Biochemist: The binder covers a surface of helices, strands and loops on a DNA-binding PadR family transcriptional regulator from Lachnospiraceae, where tyrosines and asparagines lie among lysines and arginines.

The target is: MYYDICILSCLMERQMYGYEIGKILKDSFDSCTRISNNTIYPILKKFQKLGYITKKKQTQEGRPDRFVYEITELGKRGFIQALNSVTGSLTSNREEFFVKLSFFHLMTPDTRRKMLEGRAAFIRESLNNAKSRRDGESIYSQRSKEGQEFLIALYSLEMETIEKFKLRIDEPCLAPKEYLQ

The starting minibinder, 70 residues long, is: SDLEKVKEFLEKVLKYTGNDEEFKGVKNPNDFYYFAQDYGGDDELWDKVDEDPELKEKVLEIIKELLKKR

This is the structural model for those sequences.
């Protein structure tokens, strides 16, 4: 799911070779550092079938032609609509959250609010559970508390950061308005 | 055969690209499998290879042998 957003975002910038997309994804998104071409190329084929991208031969001097992928107007609308779609996995899937957060400026205020509030609710619950596991008795009473202490620190920092981002919900949405419909 | 057609295509791509700077990023047979697909050829044949795991494995073995010769 979030791989679709990442791949289309590359093609929002310019046309690219398929191999080039793979390199850019691994360099540009922490959520994509281990993505395989076995995942990327079937998604490109899916996007061709949906009409989101075209695959064209590009002439090269003194060399065999090379295929380039280019996003279509339909693909651009699909990208913006996917960014502004809130799903059940968005609250708990950290990789998806970070990918969408990278495009915060292309989200409507309503989408930003839903995304941040949903994530905050998940983190609040996770933080409470981690504190309960740290302080409680369990059948594994010999496990050290460092794991829960580490999670508590991470969730606390994430919560604080999310609250700061809520102050930015009403900043202008830079997505073209025609793609939001 | 389909496999022979793919092998001839892979040999051609390797001949033209093997000394390119970009080729330094090709570390294993799976890398070249996708690198080579960017150079076109028979789309229907590549679709067939992509959709058939046994055929894909045979193609990867061919690539492994081609890369060993370098």
């Amino acid at each position: 799911m979030y791989y679709d957003i990442c791949i289309l975002s590359c093609l929002m910038e310019r046309q690219m070779y398929g191999y080039e997309i793979g390199k850019i994804l691994k360099d540009s998104f922490d959520s994509c550092t281990r993505i395989s071409n076995n995942t990327i190329y079937p998604i490109l084929k899916k996007f061709q079938k949906l009409g989101y991208i075209t695959k064209k031969k590009q002439t090269q001097e003194g060399r065999p032609d090379r295929f380039v992928y280019e996003i279509t107007e339909l693909g651009k609308r699909g990208f913006i609509q996917a960014l502004n779609s809130v799903t059940g996995s968005l609250t708990s899937n950290r990789e998806e959250f970070f990918v969408k957060l990278s495009f915060f400026h292309l989200m409507t205020p309503d989408t930003r609010r839903k995304m941040l509030e949903g994530r905050a609710a998940f983190i609040r619950e996770s933080l409470n559970n981690a504190k309960s596991r740290r302080d409680g008795e369990s059948i594994y009473s010999q496990r050290s508390k460092e794991g829960q202490e580490f999670l508590i620190a991470l969730y606390s920092l994430e919560m604080e950061t999310i609250e700061k981002f809520k102050l930015r919900i009403d900043e202008p949405c830079l997505a073209p308005k025609e793609y939001l419909q | 055969s389909d496999l022979e057609k793919v092998k001839e295509f892979l040999e051609k791509v390797l001949k033209y690209t093997g000394n390119d700077e970009e080729f330094k990023g090709v570390k294993n047979p799976n890398d070249f499998y996708y690198f080579a697909q960017d150079y076109g050829g028979d789309d229907e044949l590549w679709d067939k290879v992509d959709e058939d795991p046994e055929l894909k494995e045979k193609v990867l073995e061919i690539i492994k042998e081609l890369l060993k010769k370098r």

Structural biologist: Every structure and binding effect here is computed, not measured.

Biochemist: What comes of aspartate in place of Tyr34, in the binder's third helix? The tyrosine lies against target Asn37, Asn38 and Tyr41 and hydrogen-bonds to Asn38.

Structural biologist: Predicted affinity falls, so the starting sequence remains our template. Aspartate hydrogen-bonds to Asn37 and still meets Tyr41, but loses Asn38. It probably covers too little of this patch.

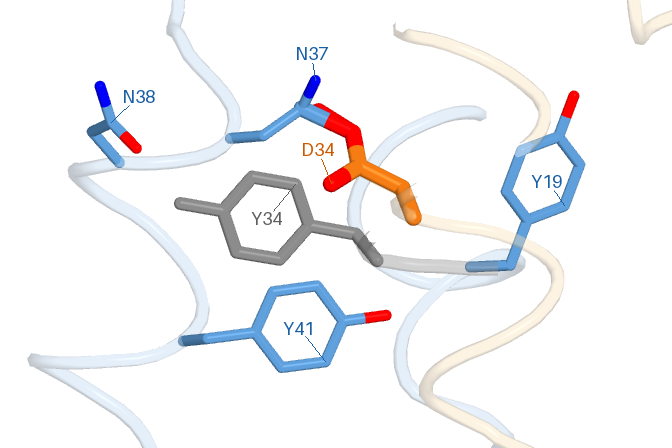
Aspartate (orange) in place of Tyr34 (gray), with target Tyr19, Asn37, Asn38 and Tyr41 in blue. Dashes in these pictures mark polar contacts in a single prediction; the text goes by what most predictions agree on, which may be fewer bonds.

Biochemist: And serine in place of that same Tyr34, with tryptophan in place of Thr17, a first-helix residue that grazes target Arg63?

Structural biologist: The pair is predicted to be severely damaging, and no reliable bound arrangement emerges. Losing the ring or adding bulk near Arg63 could each contribute.

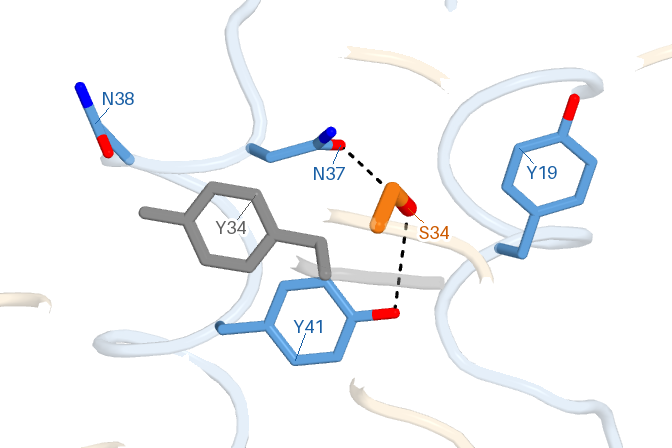
Serine in place of Tyr34, with target Tyr19, Asn37, Asn38 and Tyr41.

Biochemist: How about methionine in place of Val6 and threonine in place of Gly25? Val6, in the first helix, has no lasting target contact. Gly25, in the second, hydrogen-bonds through its backbone to target Tyr19.

Structural biologist: Computed binding goes up, and this design becomes the template. Thr25 keeps the backbone bond and adds a side-chain hydrogen bond to Tyr19, while Met6 stays out of the interface. The added bond may help, but the mutations arrive together, so neither can claim the gain.

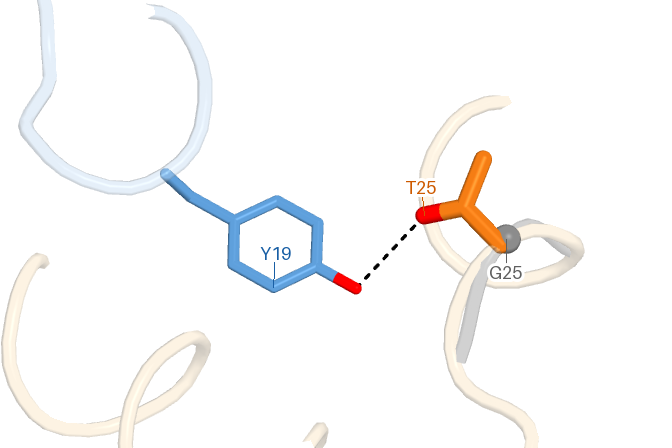
Threonine in place of Gly25, with target Tyr19.

Biochemist: The binder's loop residue Asp20 forms a salt bridge with target Arg63. What does glutamine in place of Asp20 do?

Structural biologist: It is computed to be unfavorable. Glutamine only brushes Arg63, and the backbone of binder Tyr16 loses its hydrogen bond to that arginine too. The negative charge likely holds the flexible arginine where both can reach it.

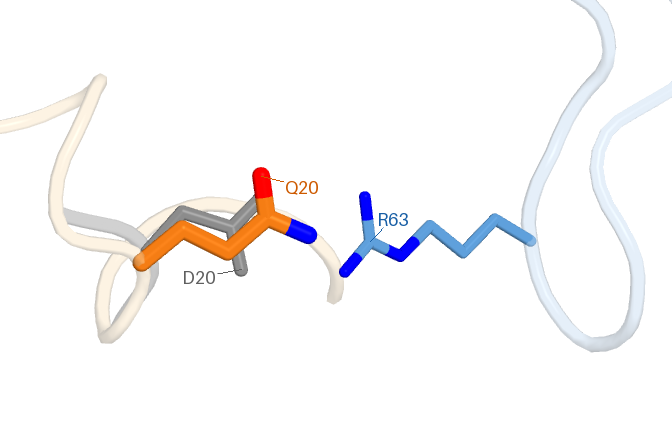
Glutamine in place of Asp20, with target Arg63.

Biochemist: What about lysine in place of Gln37, which skims target Tyr41 and Phe67 from the third helix?

Structural biologist: It is predicted to be tolerated, with little change, and the template keeps glutamine. Lysine rests against Tyr41, and binder Asp38 settles against target Arg66, yet the extra contact brings no evident benefit.

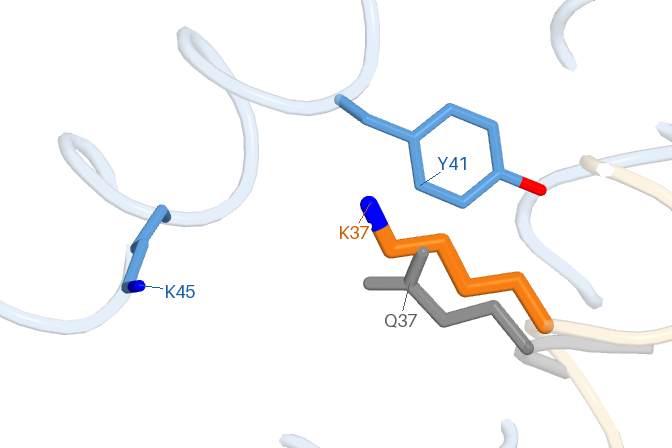
Lysine in place of Gln37, with target Tyr41 and Lys45.

Biochemist: Suppose the binder has alanine in place of Met6, which lacks a steady target partner, and glycine in place of Thr25, which bonds to target Tyr19?

Structural biologist: Computed binding goes down. Ala6 also lacks a partner, and Gly25 retains only the backbone bond. That fits a useful role for the threonine hydroxyl, or a helix loosened by glycine, but position 6 changes again and could matter through the binder's fold.

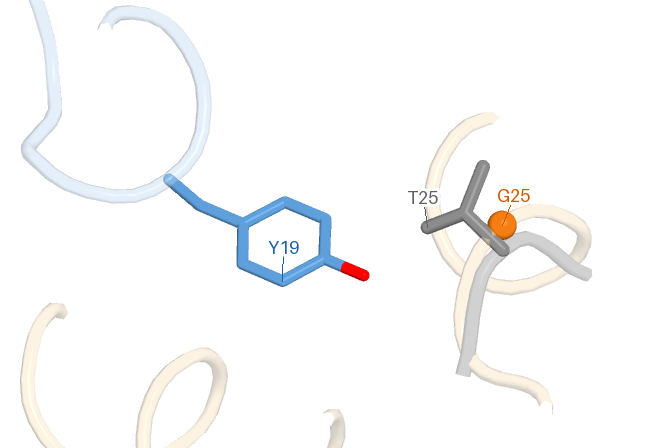
Glycine in place of Thr25, with target Tyr19.

Biochemist: How does asparagine in place of Tyr34 fare, where the ring spans target Asn37, Asn38 and Tyr41?

Structural biologist: The mutation is predicted to be damaging. Asparagine keeps Asn37 and Tyr41 but gives up Asn38. Elsewhere the binder gains contacts with target Tyr19, while its Asp43 loses a salt bridge to target Lys55. Since a neutral residue falls short as aspartate does, the missing ring seems a likelier cause than charge.

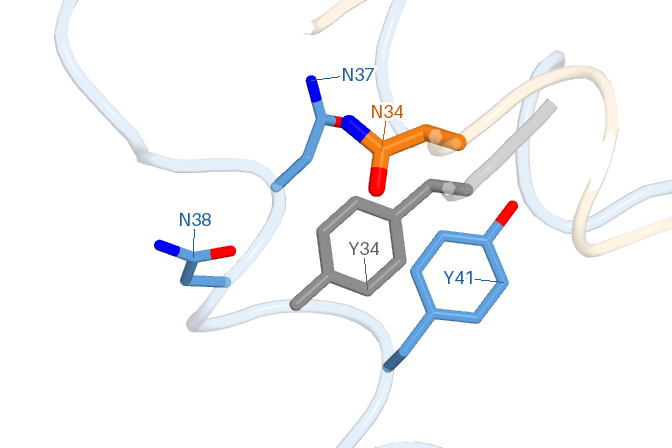
Asparagine in place of Tyr34, with target Asn37, Asn38 and Tyr41.

Biochemist: In the loop after the third helix, binder Tyr39 leans on target Arg66 and hydrogen-bonds to it. What happens with lysine in place of Tyr39?

Structural biologist: Predicted affinity falls sharply, and the binder can no longer be placed with confidence. An aromatic ring is a good partner for arginine's flat, charged group, whereas lysine presumably sets one positive charge against another.

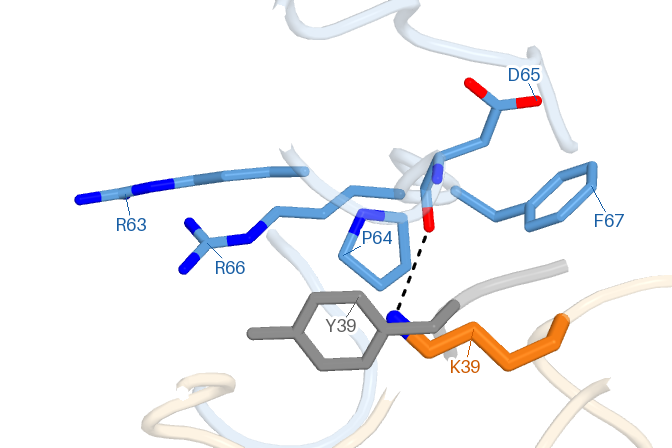
Lysine in place of Tyr39, with target Arg63, Pro64, Asp65, Arg66 and Phe67.

Biochemist: Take alanine in place of Tyr16 with histidine in place of Phe35. From the first helix, Tyr16 covers target Pro64 and bonds through its backbone to Arg63. From the third, Phe35 sits against target Tyr19.

Structural biologist: This design is computed to be unfavorable. Ala16 still meets Pro64 and His35 still meets Tyr19, but the bond to Arg63 goes. Despite some new contacts, binder Thr25 loses its backbone bond to target Tyr19, binder Asp38 its salt bridge to Arg66, and binder Lys56 its bond to Asn38. Either original ring may help seat the wider interface.

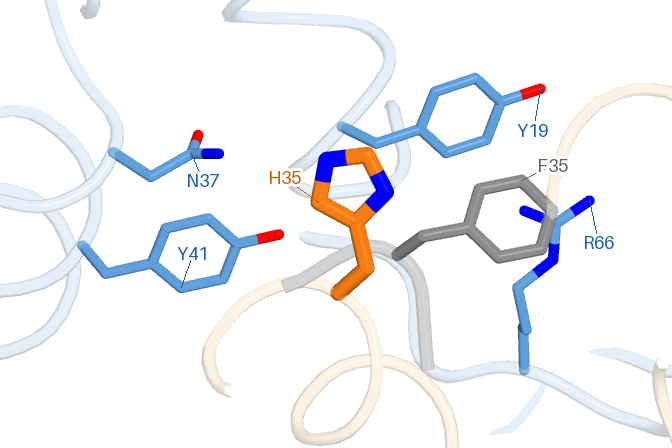
Histidine in place of Phe35, with target Tyr19, Asn37, Tyr41 and Arg66.

Biochemist: And valine in place of Gly40, a binder loop residue that hardly reaches target Phe67?

Structural biologist: Predicted affinity rises, and Val40 joins the template. It nestles among target Lys57, Asp65, Arg66 and Phe67, and forms a hydrogen bond with Asp65, backbone to backbone. The branched side chain probably fills empty space and restrains the loop in a shape suited to that pairing.

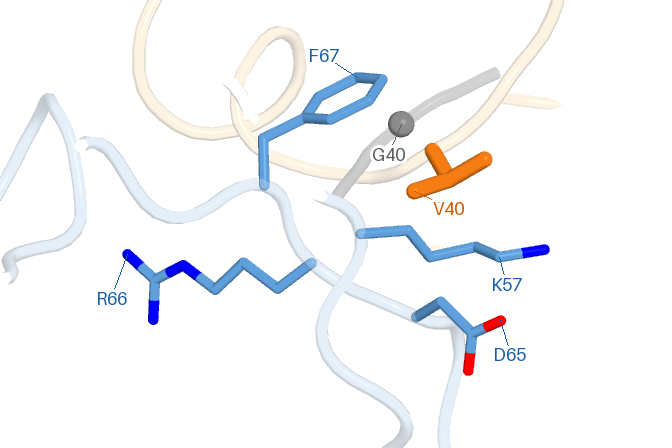
Valine in place of Gly40, with target Lys57, Asp65, Arg66 and Phe67.

Biochemist: What of asparagine in place of Phe35 and serine in place of Asp38, both in the third helix? Phe35 touches target Tyr19. Asp38 hydrogen-bonds to the target's backbone at Gly18, Tyr19 and Phe67, bonds to Tyr41, and pairs with the charge of Arg66.

Structural biologist: Computed binding goes down steeply, leaving no trustworthy model of the complex. Short, neutral serine is unlikely to sustain the aspartate's network, though the lost phenyl ring may share the blame.

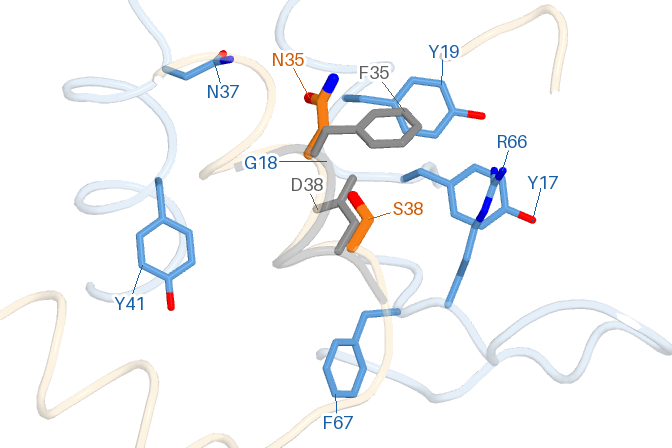
Serine in place of Asp38 and asparagine in place of Phe35, with target residues including Gly18, Tyr19, Tyr41, Arg66 and Phe67.

Biochemist: In the current template, Asp43 of the fourth helix just grazes target Phe67. What does glutamate in place of Asp43 give?

Structural biologist: It is predicted to be advantageous and is carried forward. Glu43 lies against Phe67 and forms a salt bridge with target Lys55, contacts that aspartate makes in the starting design. The extra methylene plausibly brings them back within reach.

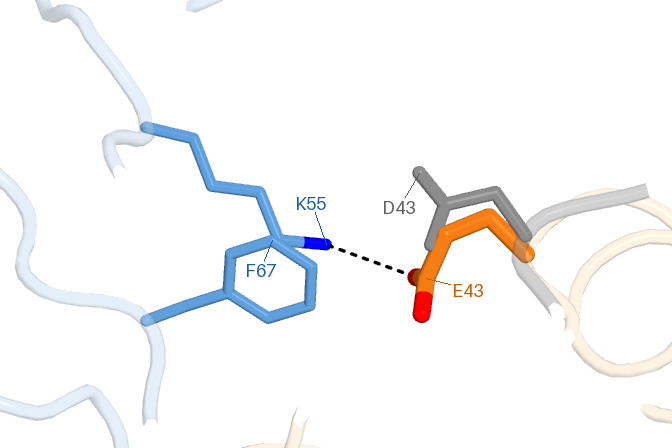
Glutamate in place of Asp43, with target Lys55 and Phe67.

Biochemist: With Glu43 present, what about glycine in place of Val40, which contacts target Lys57 and the stretch from Asp65 to Phe67?

Structural biologist: The reversal is computed to be unfavorable, so valine stays. Glycine only skirts Asp65 and Phe67, the backbone bond disappears, and binder Asp38 no longer presses against Arg66. Valine's contribution appears to hold alongside the glutamate.

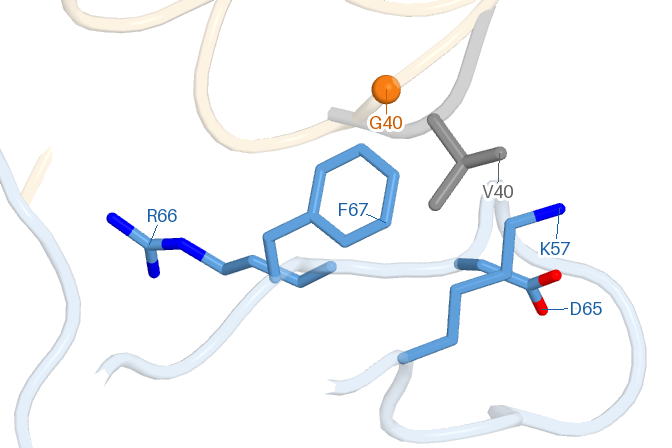
Glycine in place of Val40, with target Lys57, Asp65, Arg66 and Phe67.

Biochemist: How about serine in place of Trp46, a fourth-helix residue with no persistent target contact?

Structural biologist: Predicted affinity falls. Serine has no such contact either, and binder Asn30 gains a hydrogen bond to target Asn38, so the contacts don't explain the result. Perhaps the tryptophan supports the binder's own fold.

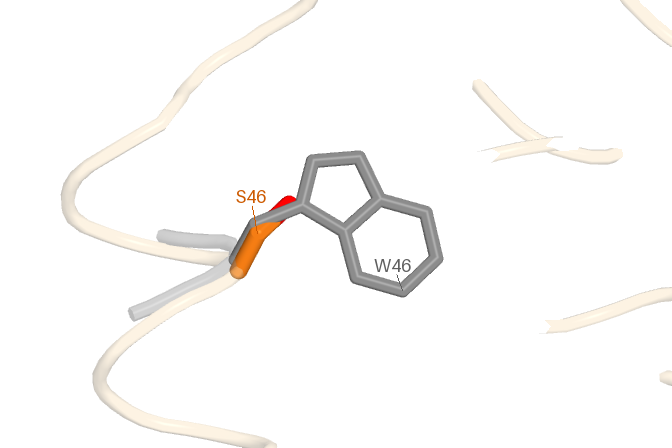
Serine in place of Trp46, with no target residue near enough to draw.

Biochemist: And valine in place of Tyr34, against target Asn37, Asn38 and Tyr41?

Structural biologist: That mutation is predicted to be damaging. Valine touches target Tyr19, Asn37 and Tyr41 but misses Asn38. The binder's second helix gains contacts with target Tyr19 and Lys23, while its Val40 slips off Arg66. A small hydrophobic group apparently cannot replace tyrosine's reach and hydroxyl.

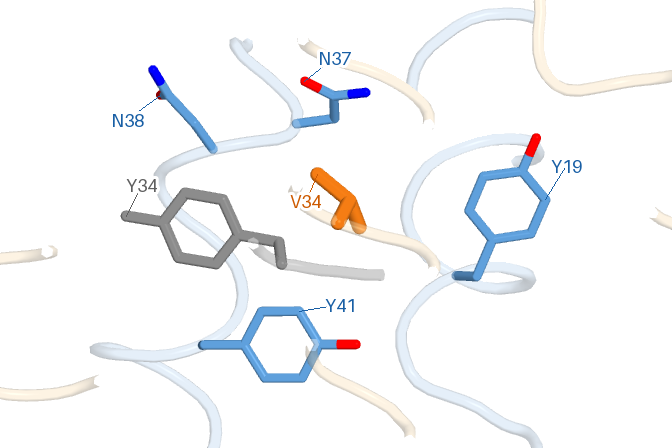
Valine in place of Tyr34, with target Tyr19, Asn37, Asn38 and Tyr41.

Biochemist: Which design comes out best overall?

Structural biologist: The one carrying Met6, Thr25, Val40 and Glu43. Its predicted affinity rises far above that of the start, and its interface is modelled with confidence, although Thr25 shows only its backbone bond to target Tyr19 there.

Its sequence is: SDLEKMKEFLEKVLKYTGNDEEFKTVKNPNDFYYFAQDYVGDEELWDKVDEDPELKEKVLEIIKELLKKR

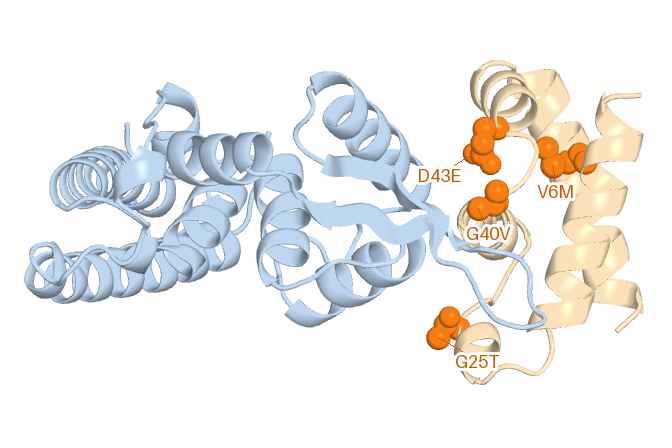
The final complex, with the target pale blue, the binder pale orange and the side chains that differ from the start as orange spheres.

Biochemist: So what does this target want from a binder?

Structural biologist: The predictions favor acidic side chains that reach its positive charges: binder Asp20 for target Arg63, Glu43 for Lys55, and Asp38 for Arg66 and the nearby backbone. They favor tyrosine at binder position 34, across target Asn37, Asn38 and Tyr41, and at 39, against Arg66, followed by a compact branched residue such as valine at 40. Binder Tyr16, Phe35 and Asp38 look worth keeping, as does Thr25 with Met6, though their evidence comes from paired mutations. The predictions argue against shrinking Tyr34, neutralizing Asp20, placing lysine at 39 or leaving glycine at 40, and against assuming that a residue like Trp46 is dispensable because it makes no steady contact with the target.